# Reading a nanobody interface on the toxin HigB-2

The target is the toxin HigB-2 from Omnitrophica bacterium RIFCSPHIGHO2_02_FULL_51_18, and the binder is a 116-residue nanobody.

Target sequence: MQFIETTVFTKLICELLSEKEYWGLQTALAGNPKAGDLIPGGRGLRKIRWRSGKKGKGKSGGIRVIYYCFSTERLYMIYAYEKSKQGDLTKHQLKVLSAYVVKGVL

Starting design: EVQLVESGGGLVQAGGSLRLFCAASGFTFSTYVTAWLRQAPGKRREWVALIFPNGKIVYADSVKDRFTISRDNAKNTVSLQMNSLKPEDTAIYFCARFRDYEVDLWGQGTQVTVSS

Predicted starting complex, target first:
């Protein structure tokens, strides 16, 4: 099973999650690759909620991870953001992120 | 007390095989996600194999078809059979327990060294 990261995702996930929190996310997606909700208009993009204790916030420091399930053996990790900074993706962000899937570039 | 203890590491030539063991005390593996992870010199720790309570098994692509994770519920052990070993498999190998998708218990690790 592969977790293929965009350059942007790699930077964001290092800032947002500890190493062991990211292993937890990978373990959850390995158990259920379709655990994230399909994003309306996202052309197959999924959003999964994950918690972050990196700031010492305990259970309230939530993030959103945007990914594409290409197959049960291949996930593309596309974007991540803090819930406190952003509720939903903007229309423009969704268009840009969906382009990664359409191009098959990941 | 609640512990994980890894064993079975060592020095092996490329193309060789090793079998690692993880013994649990104070809990049973059958109710947890259990992982083997590894940390190569100068690199971050990465997972290589997962076994879920329902028996689902997932491998990292780098070890798929070469490594086999198994759980023996009667002996309360998890093992990792490593075949066709490569120098890039050289690492400290850790057994880990996940609770609610967080690692909450580690072993001390066992060294695997694969010489060319």
């Amino acid at each position: 099973m592969q977790f293929i990261e965009t350059t942007v995702f790699t930077k964001l996930i290092c800032e947002l999650l500890s190493e062991k929190e990211y292993w937890g996310l990978q373990t959850a997606l390995a158990g259920n690759p379709k655990a994230g909700d399909l994003i309306p208009g996202g052309r197959g993009l999924r959003k999964i909620r994950w918690r972050s204790g990196k700031k010492g916030k305990g259970k309230s420091g939530g993030i959103r991870v945007i990914y594409y399930c290409f197959s049960t053996e291949r996930l593309y990790m596309i974007y991540a953001y803090e819930k406190s900074k952003q509720g939903d993706l903007t229309k423009h962000q969704l268009k840009v992120l969906s382009a990664y899937v359409v191009k098959g570039v990941l | 007390e609640v512990q994980l203890v890894e064993s079975g590491g060592g020095l092996v030539q490329a193309g060789g095989s090793l079998r690692l063991f993880c013994a649990a005390s104070g809990f049973t593996f059958s109710t947890y996600v259990t992982a083997w992870l590894r940390q190569a010199p100068g690199k971050r720790r990465e997972w290589v194999a997962l076994i879920f309570p329902n028996g689902k098994i997932v491998y990292a692509d780098s070890v798929k078809d070469r490594f086999t994770i198994s759980r023996d519920n009667a002996k309360n052990t998890v093992s990792l059979q490593m075949n066709s070993l490569k120098p890039e498999d050289t690492a400290i190998y850790f057994c880990a327990r996940f609770r609610d998708y967080e690692v909450d218990l580690w072993g001390q690790g066992t060294q695997v060294t694969v010489s060319s």

Numbering runs sequentially along each chain and follows no antibody scheme. Every structure here, and every gain, loss or tie, is a computed estimate rather than a measurement.

The starting design lies across a target helix bearing W23, Q26, T27 and A30. The binder's framework residues L37, R45 and W106 surround target W23, while its R44 forms a salt bridge with target E19. CDR2 covers the end of the helix and the target's N-terminus, and CDR3 reaches target W50 and R51. Each mutant is compared with the baseline, the best design up to that point. Substitutions always refer to the binder.

## The CDR2 and CDR3 loops

What does D100→N do in CDR3?

Prediction: affinity is about the same, so the baseline stays. D100 makes a salt bridge and a backbone hydrogen bond with target R51, and asparagine keeps only the hydrogen bond. The charge pairing apparently contributes little.

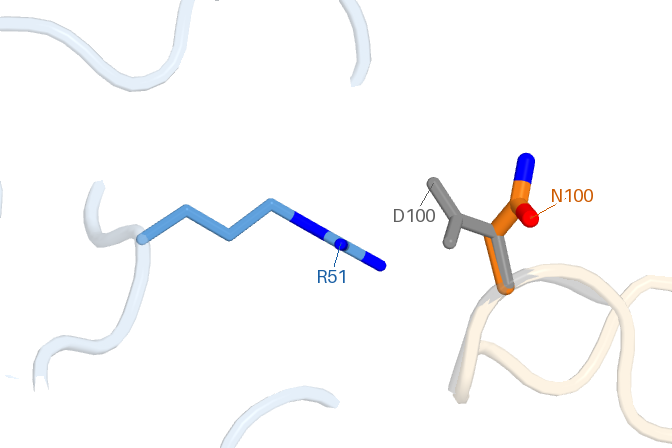
D100→N beside target R51, with the old side chain gray, the new one orange and target residues blue, as in all close-ups. Each close-up shows one of several predicted models, with close polar atoms joined by dashes; the description keeps to bonds found in a majority of the models.

How does F52→G fare in CDR2?

Prediction: affinity is far lower, and the mutant is dropped. F52 rests on target T27, A30 and G31, whereas the glycine mutant has no reliable modelled pose. Such small target residues probably offer a shallow surface that needs a broad side chain to cover it.

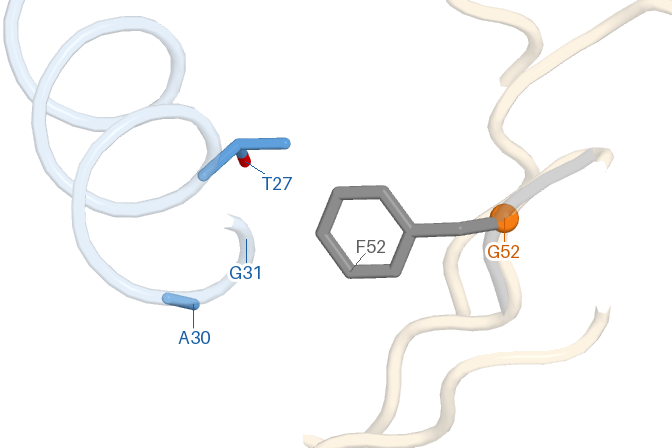
F52→G, laid onto the baseline pose, with target T27, A30 and G31.

What about K56→N + Y101→L, one in each loop?

Prediction: affinity is much lower, and neither is kept. K56 hydrogen-bonds to the backbone of target A30 and G31, while Y101 lies against target G24, T27, A28 and W50. The mutant cannot be placed with confidence, and either substitution could be responsible.

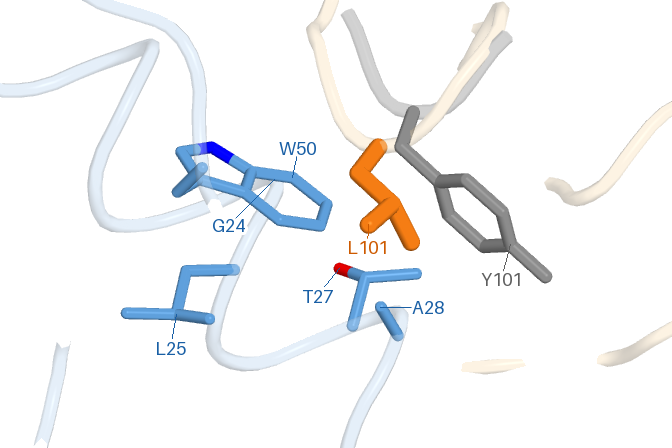
Y101→L, laid onto the baseline pose, with target G24, L25, T27, A28 and W50.

## Around target W23 and T27

What follows from V103→L in CDR3?

Prediction: affinity is higher, and this mutant becomes the baseline. Valine only grazes target W23, but leucine packs against it, plausibly because it reaches one carbon further. Nearby contacts shift too: binder V33 meets target T27, F98 moves from target T27 to G24, and W106 leaves target W23.

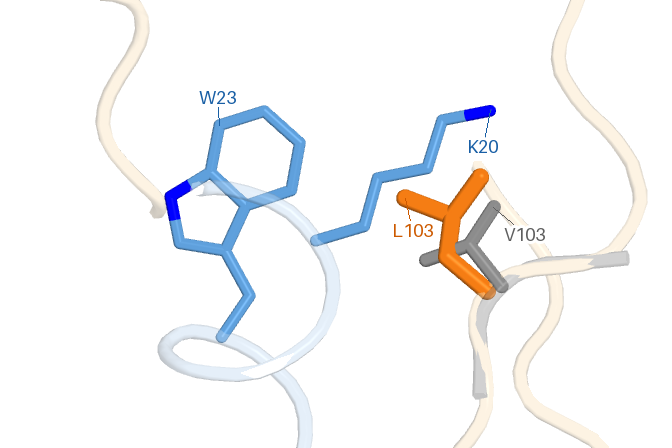
V103→L with target K20 and W23.

How does the interface respond to L50→Y in CDR2?

Prediction: affinity is lower, so leucine stays. L50 sits against target T27. Tyrosine keeps that contact, adds a hydrogen bond to it and reaches target A30, but binder W47 loses its hydrogen bond to target Q26. The larger, more polar ring may disturb its neighbours enough to outweigh the gains.

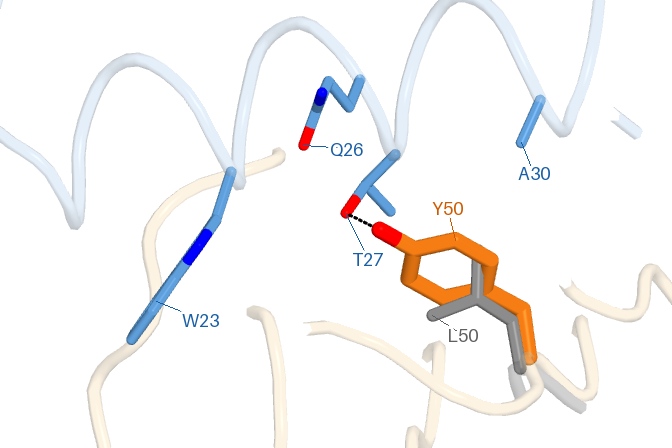
L50→Y with target W23, Q26, T27 and A30.

And L50→K?

Prediction: affinity is far lower, and the baseline stands. Lysine still touches target T27, but the bond from W47 to target Q26 disappears, as does a backbone bond from D61 to target M1. Together, the two mutants suggest that this site prefers a compact, nonpolar side chain.

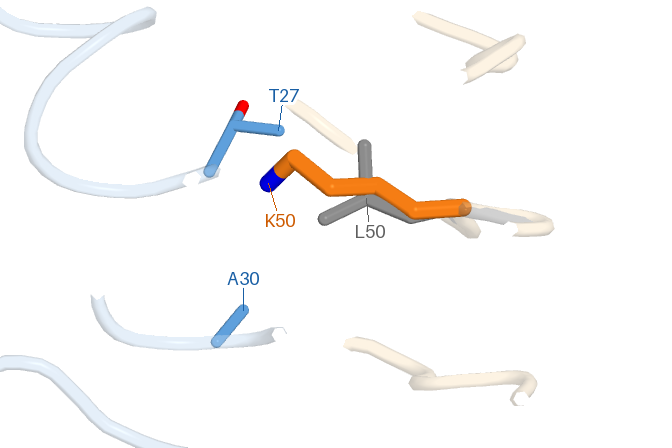
L50→K with target T27 and A30.

## CDR2 and the face of the helix

What is the effect of F52→Y + I57→L?

Prediction: affinity is higher, and both are carried forward. Like phenylalanine, tyrosine covers target A30 and G31, and it adds hydrogen bonds to the backbone of target T27 and G31, although D61 loses a backbone bond to target M1. Helix ends often expose carbonyls that suit a hydroxyl. Position 57 has no lasting target contact before or after, so tyrosine is the likelier cause, but no mutant separates the two.

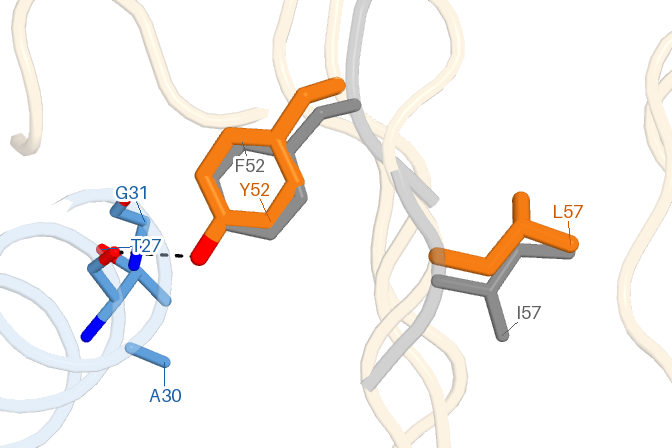
F52→Y + I57→L with target T27, A30 and G31.

Where does Y59→N + L103→R lead?

Prediction: affinity is much lower, with no trustworthy pose, and the pair is discarded. In the baseline, Y59 pairs its backbone with that of target M1, and L103 rests on target K20 and W23. Arginine beside the lysine could be repelled, though the substitution at 59 may also matter.

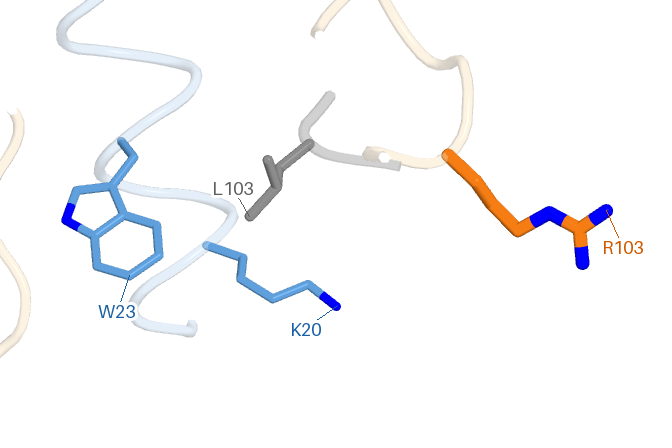
L103→R, laid onto the baseline pose, with target K20 and W23.

## CDR3 between the helix and target W50

What happens with F98→N + Y101→M?

Prediction: affinity is essentially unchanged, and the baseline remains. Position 98 trades target W23 and G24 for T27. Methionine gives up tyrosine's helix contacts, lying against target W50 and R51 with a backbone hydrogen bond to W50. D100 gains a salt bridge to target R51, while W47 loses its bond to target Q26. The gains and losses appear to cancel.

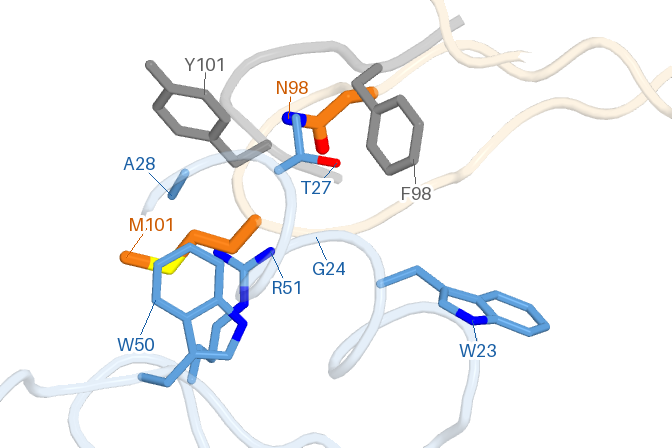
F98→N + Y101→M with target W23, G24, T27, A28, W50 and R51.

How does Y59→W + F98→W compare?

Prediction: affinity is far lower, so both are left behind. Position 59 keeps its backbone bond to target M1. W98 shifts from target W23 and G24 to T27 and A28, Y101 swings toward target R51, and W47 loses its bond to target Q26. Crowding is plausible, but neither tryptophan can be singled out.

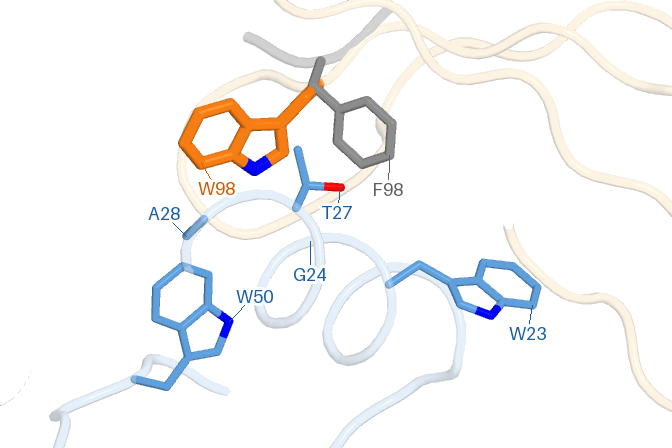
F98→W with target W23, G24, T27, A28 and W50.

What does F98→Q do alone?

Prediction: affinity is higher, giving a new baseline. Glutamine leaves target W23 and lies across G24 and T27. Y101 releases those two residues, gaining a backbone hydrogen bond to target W50 and contact with R51, and E102 meets target K20. A slimmer, flexible side chain may let the loop settle better. Y101 moves similarly in the double-tryptophan mutant, so that movement alone cannot explain the gain.

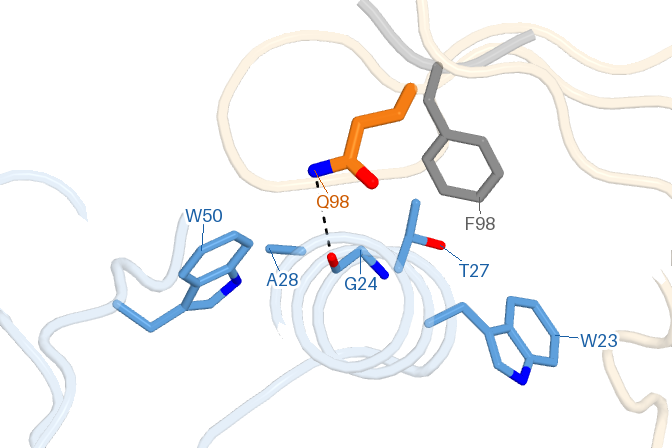
F98→Q with target W23, G24, T27, A28 and W50.

On this baseline, what comes of Y101→R?

Prediction: affinity is much lower, and tyrosine is retained. Arginine still touches target W50 but loses the backbone bond to it and the contact with target R51. The salt bridge from R44 to target E19 also breaks. A positive charge probably sits poorly beside R51, where neutral tyrosine and methionine both fit.

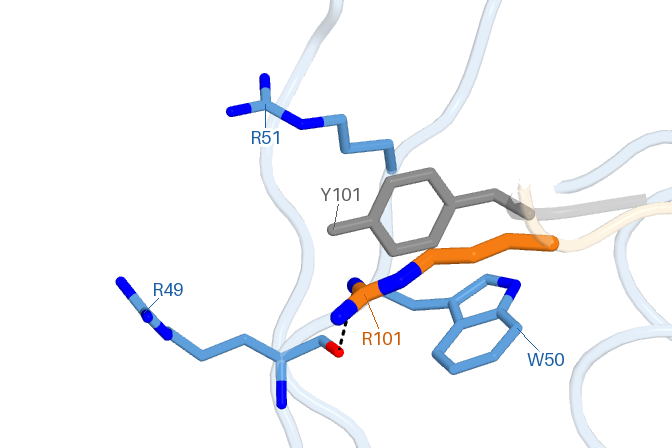
Y101→R with target R49, W50 and R51.

## The two ends of the helix

What does Y52→K bring?

Prediction: affinity is far lower, leaving the baseline in place. Tyrosine packs against target T27 and G31 and hydrogen-bonds to their backbone, whereas lysine merely brushes G31. Binder W47 and L50 gain contact with target A30, but V33 leaves target T27 and V58 leaves target M1. A thin, charged chain seems unable to replace the ring.

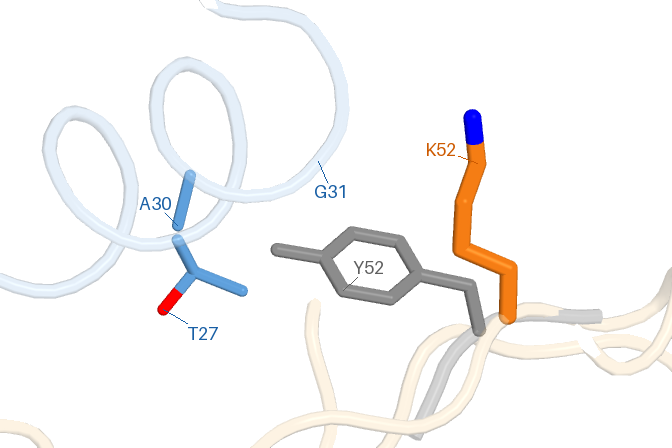
Y52→K with target T27, A30 and G31.

How about L103→I?

Prediction: affinity is much lower, so leucine remains. Both isomers pack against target W23 and form a backbone hydrogen bond with target K20. The only loss is the salt bridge from R44 to target E19, so the contacts hardly explain so large an effect. Isoleucine and valine both branch next to the backbone, a shape that may fit less well here.

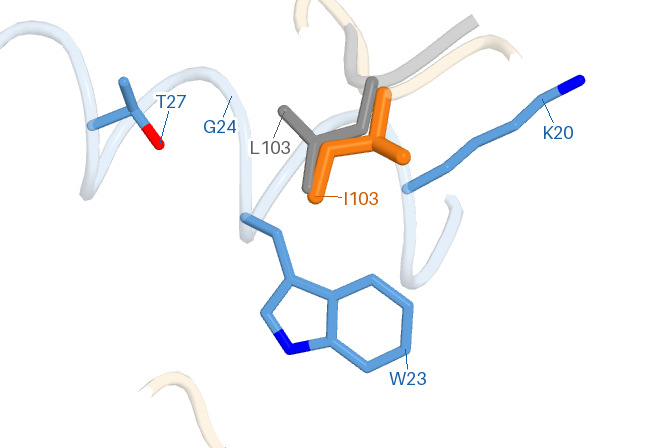
L103→I with target K20, W23, G24 and T27.

What results from D100→W + E102→K?

Prediction: affinity is far lower, and neither is adopted. D100 by now only skims target W50, and tryptophan finds no stable contact. Like E102, lysine touches target K20 and E21, but it removes the like-charge pairing with E21. The contacts do not account for the drop, which might reflect an exposed tryptophan or repulsion from K20.

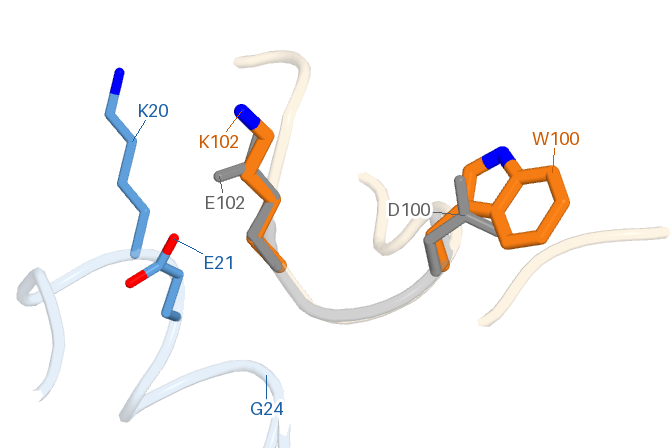
D100→W + E102→K with target K20, E21 and G24.

What does Y52→R do?

Prediction: affinity is much lower, and tyrosine stays. Arginine scarcely reaches target G31 and makes neither of tyrosine's hydrogen bonds, while R44 trades target E19 for E5. Along with glycine and lysine, this points to a need for an aromatic ring.

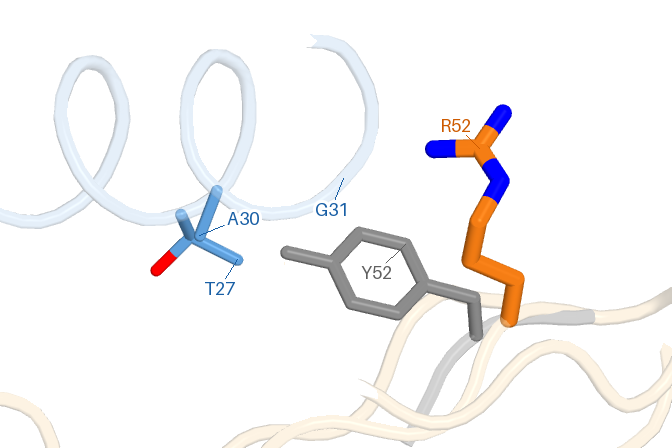
Y52→R with target T27, A30 and G31.

## The whole interface

The best design carries F52→Y + I57→L + F98→Q + V103→L. Its predicted affinity is far higher than that of the starting design, and its interface is modelled with confidence.

Final design: EVQLVESGGGLVQAGGSLRLFCAASGFTFSTYVTAWLRQAPGKRREWVALIYPNGKLVYADSVKDRFTISRDNAKNTVSLQMNSLKPEDTAIYFCARQRDYELDLWGQGTQVTVSS

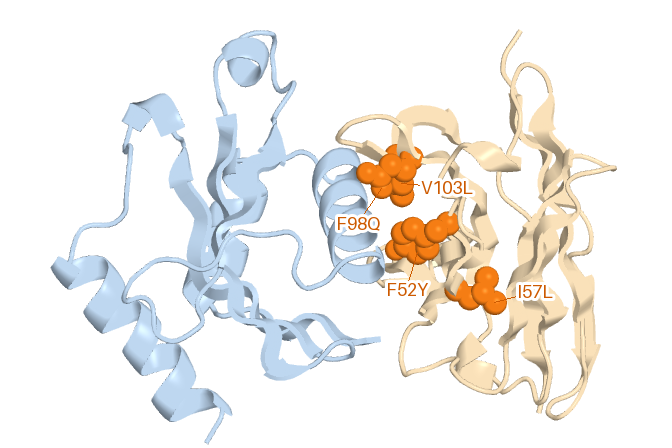
The final complex, with the target pale blue, the binder pale orange and side chains that differ from the start as orange spheres.

The predictions favor a binder that covers the target helix with well-fitted, uncharged side chains. Position 52 wants an aromatic ring at the helix end, with tyrosine also bonding to the backbone of target T27 and G31. Leucine suits position 50 against target T27 and position 103 against target W23. Glutamine at 98 fits over target G24 and T27, alongside a neutral residue such as tyrosine at 101 against target W50 and R51. The final model also retains framework packing around target W23, the salt bridge from R44 to target E19 and the backbone pairing of Y59 with target M1.

The predictions argue against positive charge at binder positions 50, 52 and 101, glycine at 52, tyrosine at 50, and valine or isoleucine at 103.